# A helical minibinder against a Thalassospira FkbM methyltransferase domain protein

The binder covers a largely helical surface of the target, a methyltransferase FkbM domain-containing protein from Thalassospira. Aromatic and aliphatic side chains form the middle of this surface, with charged residues and loops around them. The 63-residue binder lays two helices across it. All structures and binding effects described here are computed, and none is measured.

Target sequence: MTLKDLPDHHDMAHLKGALKFVKNWRTAIDGGAHRGIFTTVLCDRFDTVHAFEPTDLCQKIDPRAIVCQSALGALQGCCSMQSGAENTGQTHVTLGEGTEIARLDQFDIADVDFIKLDVEGYEWFALLGAMRTILRDRPVVMIEENGLCQRYGVAPFAANRLMEEWGARCVARYNKDYVFAWA

Starting binder sequence: MRRIVIELDEEDGLSFLPPSLLEAVKLLIELAMKVDDEEEREEKLEAVADIVEDWRRYKRERR

Each trial makes substitutions in the incumbent, the best design up to that point, and is compared with it. Residue numbers up to 63 refer to the binder, and higher numbers to the target.

## Helix 1 and the charged rim

In trial 1, predicted binding with P19Y+A24E worsens sharply. P19, near the start of helix 1, only grazes target E165, while A24 sits against target W124 and L128. The variant cannot be placed reliably on the target. A carboxylate is plausibly ill suited to the hydrophobic site of A24, but its effect cannot be separated from that of replacing the proline.

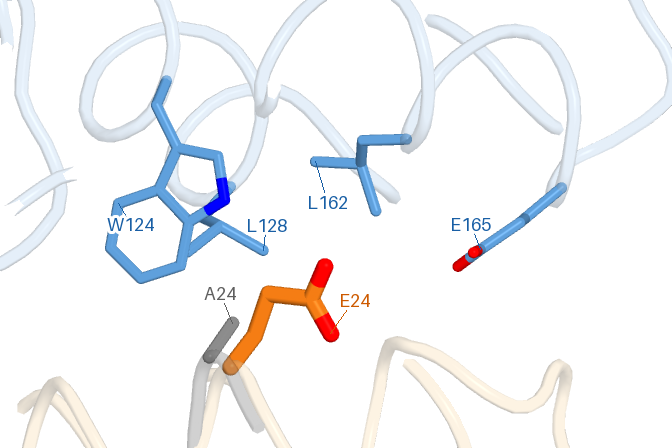
A24E near target W124, L128, L162 and E165, with the old side chain gray, the new one orange and target residues blue. In every panel, a dashed line is a polar contact in that particular model; only those that persist from model to model count as bonds in the text.

In trial 2, computed binding given P19A+D54E drops steeply. A19 remains at the margin of target E165. On helix 2, D54 forms a salt bridge with target R132, despite lying near the like-charged D105. The longer E54 touches M131 and R132 without making that bridge, and binder R57 comes close to the positive charge of R132. Helix 1 also loses the S20 contact with L162 and the L21 hydrogen bond to E165. Keeping the charge evidently does not guarantee the ion pair, although either substitution could cause the loss.

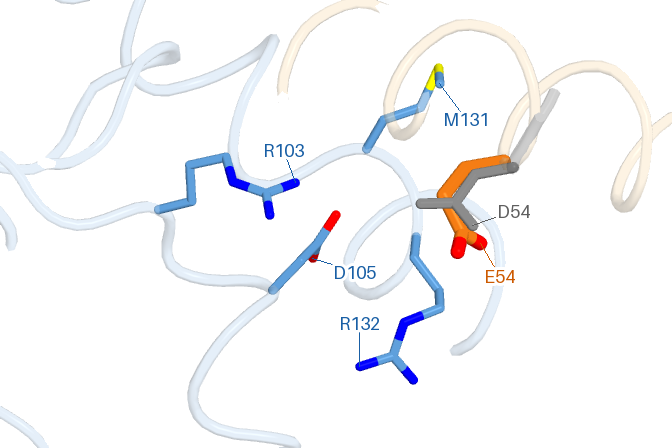
D54E with target R103, D105, M131 and R132.

Trial 3 evaluates P19T+D50R, and the predicted verdict is a large loss. T19 scarcely reaches target E165. On helix 2, R50 replaces the salt bridge from D50 to target R103 with two neighboring positive charges. S20 also loses L162, and L28 loses L128. Repulsion is a reasonable explanation, but P19 changes here too.

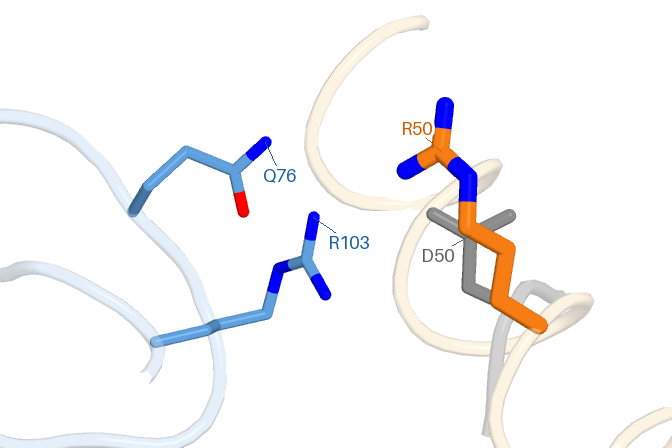
D50R with target Q76 and R103.

## The hydrophobic center and its borders

With L21W, in trial 4, the binder likely ranks far below the incumbent. L21 on helix 1 rests against target M131 and L162, and its backbone hydrogen-bonds to E165. W21 gives up these interactions and touches L128 instead. P18 loses E165, and S20 loses both L162 and its backbone bond to E165. New contacts appear between P19 and W124, L27 and F125, and I51 and A74. The pattern suggests that the indole is too bulky for the leucine site and displaces the binder.

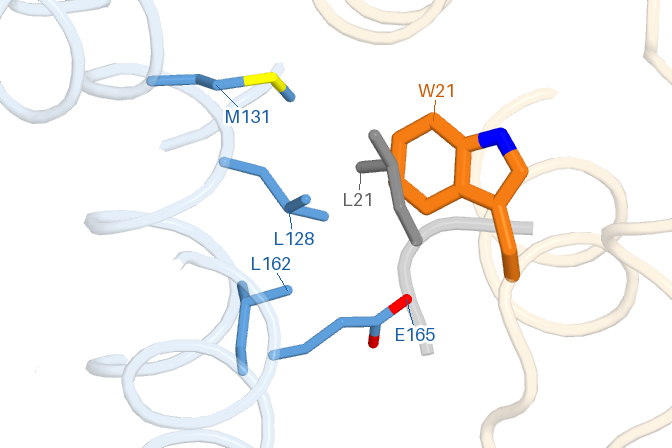
L21W with target L128, M131, L162 and E165.

In trial 5, modelled binding with P18Y+P19Y worsens greatly. P18, in the loop before helix 1, lies against target E165, which P19 only brushes. The variant has no dependable bound arrangement. Two large aromatic residues in place of consecutive prolines may disturb the entry into the helix.

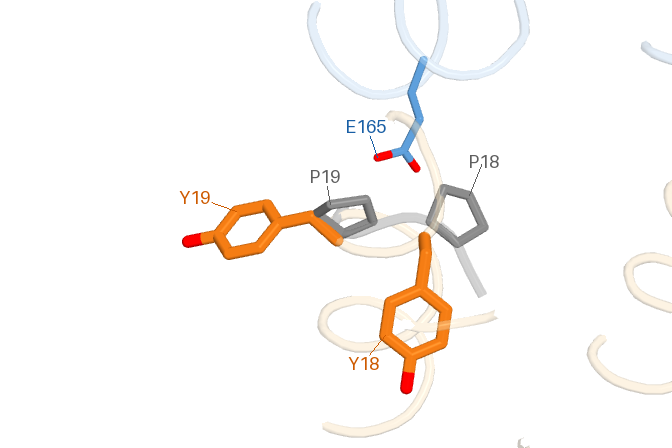
P18Y+P19Y near target E165, with the variant laid onto the earlier design's pose.

In trial 6, expected binding given L21K+I51Y drops heavily. L21 and I51 approach target M131 from different helices, with L21 also touching L162 and I51 touching L128. The variant's position on the target is unresolved. Introducing both a charge and a larger ring probably disrupts this nonpolar cluster, though their shares are unknown.

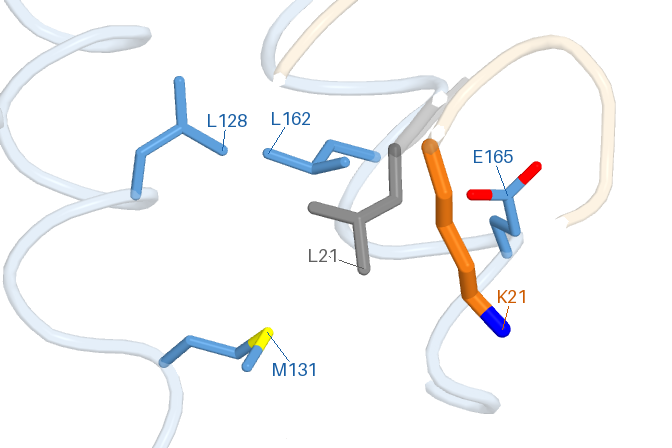
L21K near target L128, M131, L162 and E165, with the variant laid onto the earlier design's pose.

Trial 7 evaluates P19Y+K44L, with a large loss as the predicted verdict. K44 on helix 2 lies along target L75 and hydrogen-bonds to the Q76 backbone, a bond that a leucine side chain cannot supply. Again, no trustworthy complex emerges. Because that is true of every variant containing P19Y, the result says little about K44L itself.

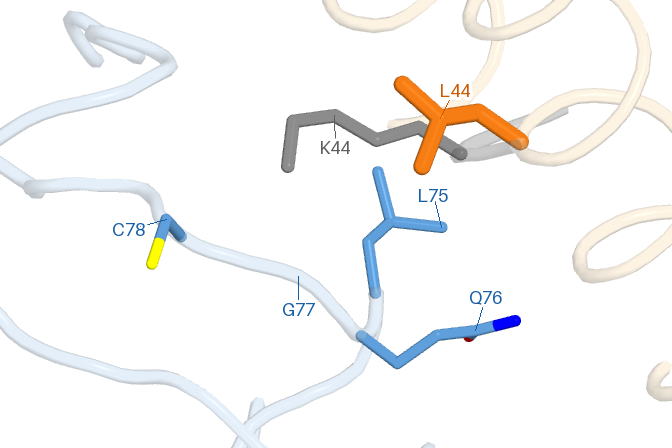
K44L with target L75, Q76, G77 and C78.

With L28I+D50I, in trial 8, the binder likely ranks far beneath the incumbent. L28 on helix 1 nestles among target A74, L75, F125 and L128, and D50 pairs with R103. The variant does not settle into a credible binding mode. Branching closer to the backbone may spoil the fit at position 28, while I50 cannot form a salt bridge. Either could account for the outcome.

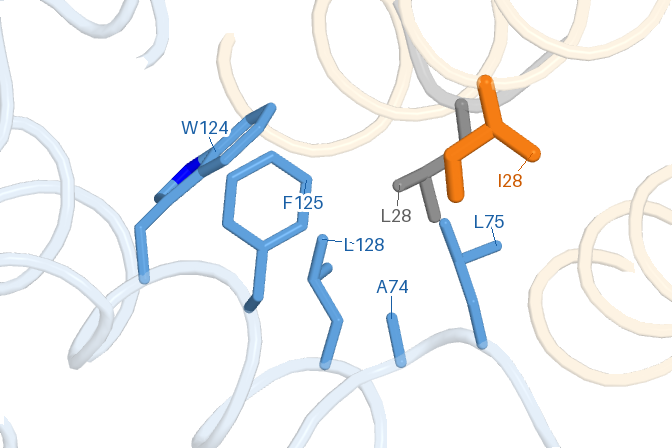
L28I with target A74, L75, W124, F125 and L128.

## The flanks of the helices and the chain ends

In trial 9, predicted binding with L27R improves. L27 on helix 1 contacts target W124. R27 keeps that contact and adds hydrogen bonds to the backbone of Y152 and G153, while S20 loses its contact with L162. Arginine seems to suit this boundary because its aliphatic stem can lie against the tryptophan while its guanidinium reaches backbone carbonyls. L27R is carried forward into the incumbent.

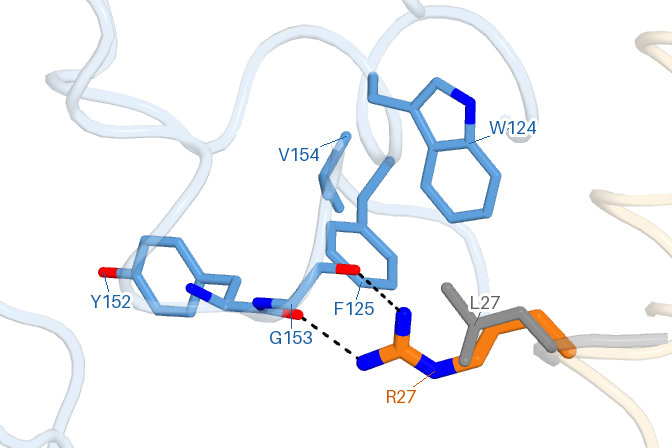
L27R with target W124, F125, Y152, G153 and V154.

In trial 10, computed binding given L31I+W55F stays about level. On helix 1, I31 retains the contact of L31 with target F125 and adds L75. On helix 2, F55 keeps the contacts of W55 with M131 and L135 but no longer reaches W166. Both sites remain hydrophobic, and the changes may be minor or may offset each other. Neither is retained.

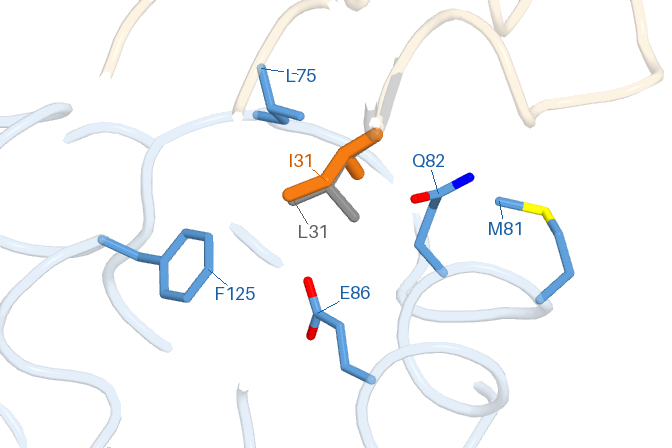
L31I with target L75, M81, Q82, E86 and F125.

Trial 11 evaluates R63Q, and the predicted verdict is neutral. Neither arginine nor glutamine at the binder's C terminus makes a persistent target contact, which is consistent with the lack of a clear effect. The incumbent keeps R63.

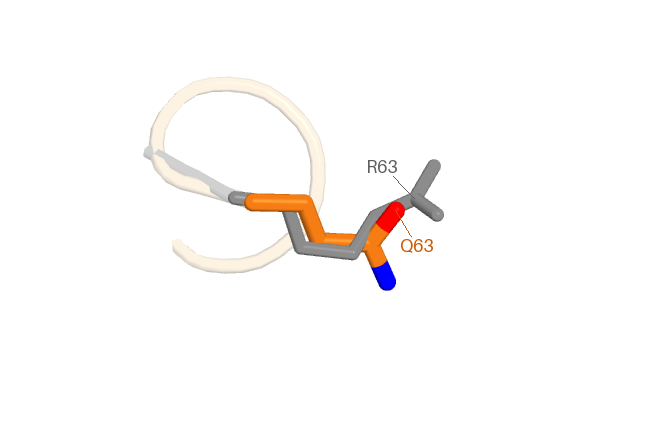
R63Q, with no target residue close enough to be drawn.

With I4E+S20L, in trial 12, the binder likely ranks above the incumbent. Position 4, in the N-terminal loop, makes no lasting target contact with either side chain. S20 hydrogen-bonds to target E165 through both its side chain and its backbone. L20 keeps the backbone bond and trades the other for packing against R161 and E165, presumably along their aliphatic portions. This makes S20L the more obvious contributor, but an indirect effect of I4E is not excluded. Both join L27R in the incumbent.

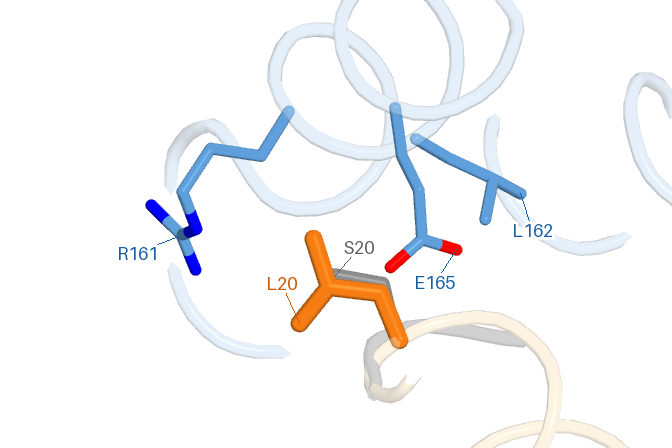
S20L with target R161, L162 and E165.

## Helix 2 and the loops around the interface

In trial 13, modelled binding with E43R roughly holds. E43 on helix 2 touches target Q76, whereas R43 has no stable target partner. That peripheral contact appears to contribute little, and the substitution is not adopted.

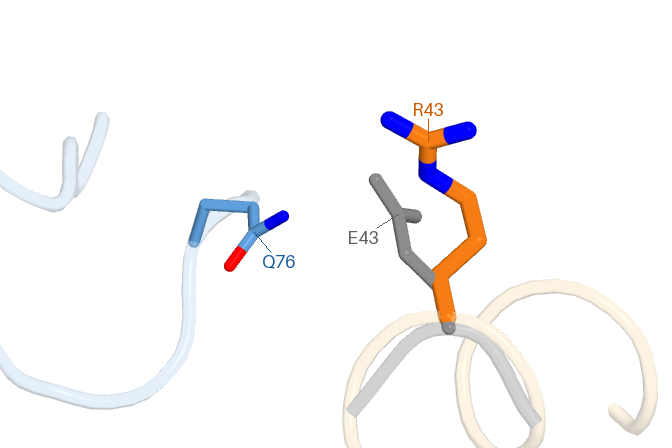
E43R with target Q76.

In trial 14, expected binding given L31I+E43R stays approximately level. I31 again touches target L75 as well as F125, and R43 again gives up Q76. Since E43R alone is about neutral, the extra contact of I31 seems to offer no clear benefit. The incumbent is unchanged.

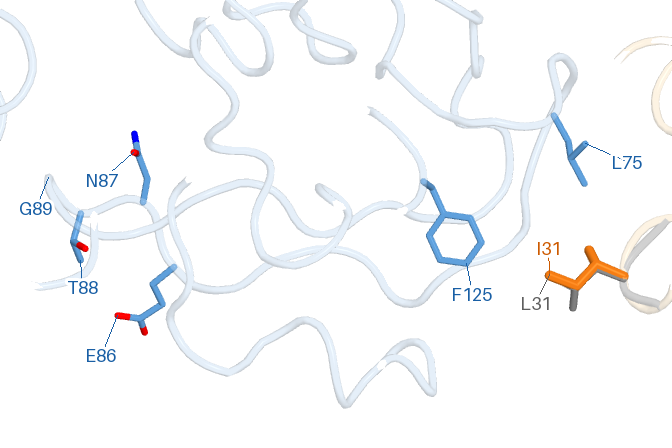
L31I with target L75, E86, N87, T88, G89 and F125.

Trial 15 evaluates P18G, and the predicted verdict is a loss. P18 lies against target E165, which G18 hardly reaches. Contacts gained between L20 and L162 and between I51 and L128 do not compensate. Proline probably provides both a packing surface and a restrained backbone ahead of helix 1, and glycine provides neither. P18 stays.

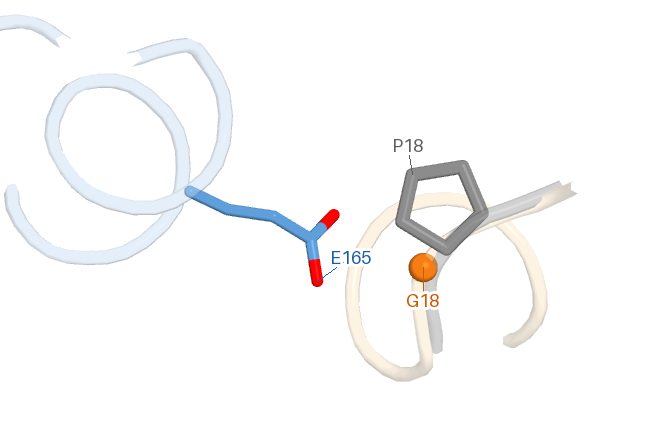
P18G with target E165.

With L31I+A47T, in trial 16, the binder likely ranks alongside the incumbent. I31 once more spans target L75 and F125. On helix 2, T47 preserves the contact of A47 with R103, adds L75 and hydrogen-bonds to Q76, but the salt bridge from D50 to R103 disappears. The new interactions may balance that loss. The pair is not carried forward.

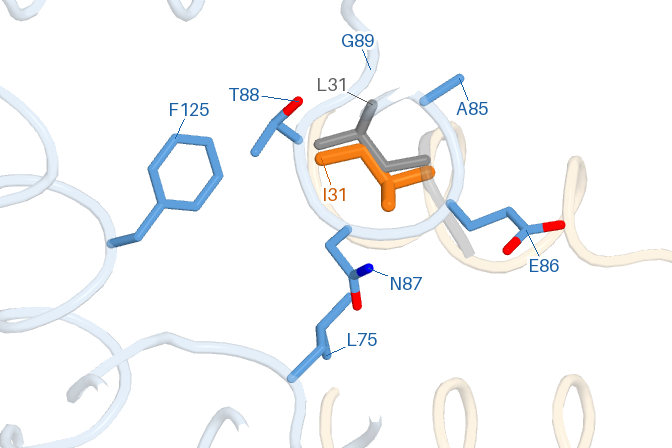
L31I with target L75, A85, E86, N87, T88, G89 and F125.

In trial 17, predicted binding with E43R+W55F essentially holds. R43 only skims target Q76, and F55 maintains M131 and L135 while losing W166. Together with the neutral result for E43R alone, this suggests that the smaller ring is sufficient here. The incumbent stands.

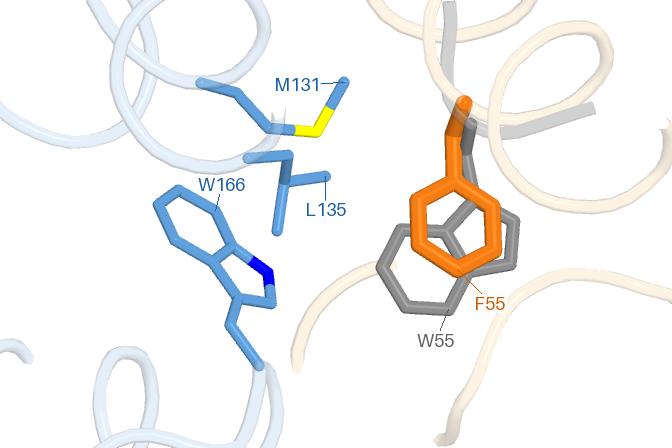
W55F with target M131, L135 and W166.

## The complex and the preferences of the target surface

The best design overall carries I4E+S20L+L27R. It is predicted to bind better than the starting design, and its interface is modelled with confidence.

Final binder sequence: MRREVIELDEEDGLSFLPPLLLEAVKRLIELAMKVDDEEEREEKLEAVADIVEDWRRYKRERR

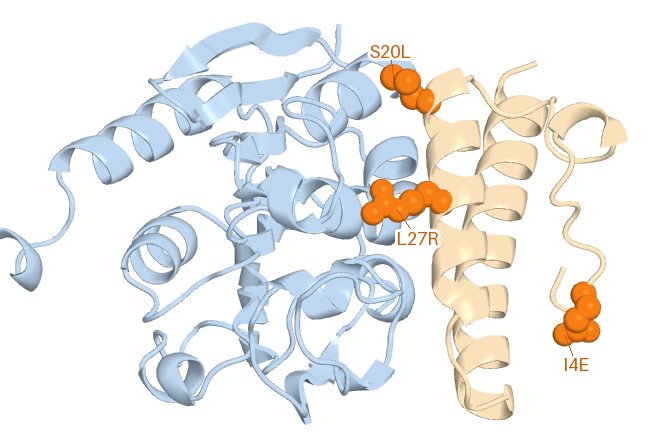
The whole final complex, with the target pale blue, the binder pale orange and side chains that differ from the start shown as orange spheres.

The predictions favor a closely fitted nonpolar center. Binder L21, A24, L28 and I51 cover target A74, L75, W124, F125, L128 and M131. They disfavor tryptophan at position 21 and, on the weaker evidence of paired substitutions, charge at 21 or 24, isoleucine at 28 and tyrosine at 51. Farther out, leucine or isoleucine appears acceptable at 31, beside target F125, as does tryptophan or phenylalanine at 55, beside M131 and L135.

At the border, the predictions favor side chains long enough to engage neighboring groups. Arginine at 27 covers target W124 and bonds to the Y152 and G153 backbone. Leucine at 20, tested only with E4, rests on R161 and E165. The backbone bonds from positions 20 and 21 to E165 are worth preserving, as is P18. Keeping P19 is prudent, since every variant lacking it fares far worse, although it is never changed alone.

On helix 2, the predictions support keeping aspartate at 50 and 54, opposite target R103 and R132, and lysine at 44, by the Q76 backbone. None of these is tested singly, and one variant loses the R103 bridge without a net penalty. Positions 43 and 63 tolerate the changes in charge tried. Throughout, the predictions argue against adding bulk or contacts at the expense of the fit of helix 1 against the target.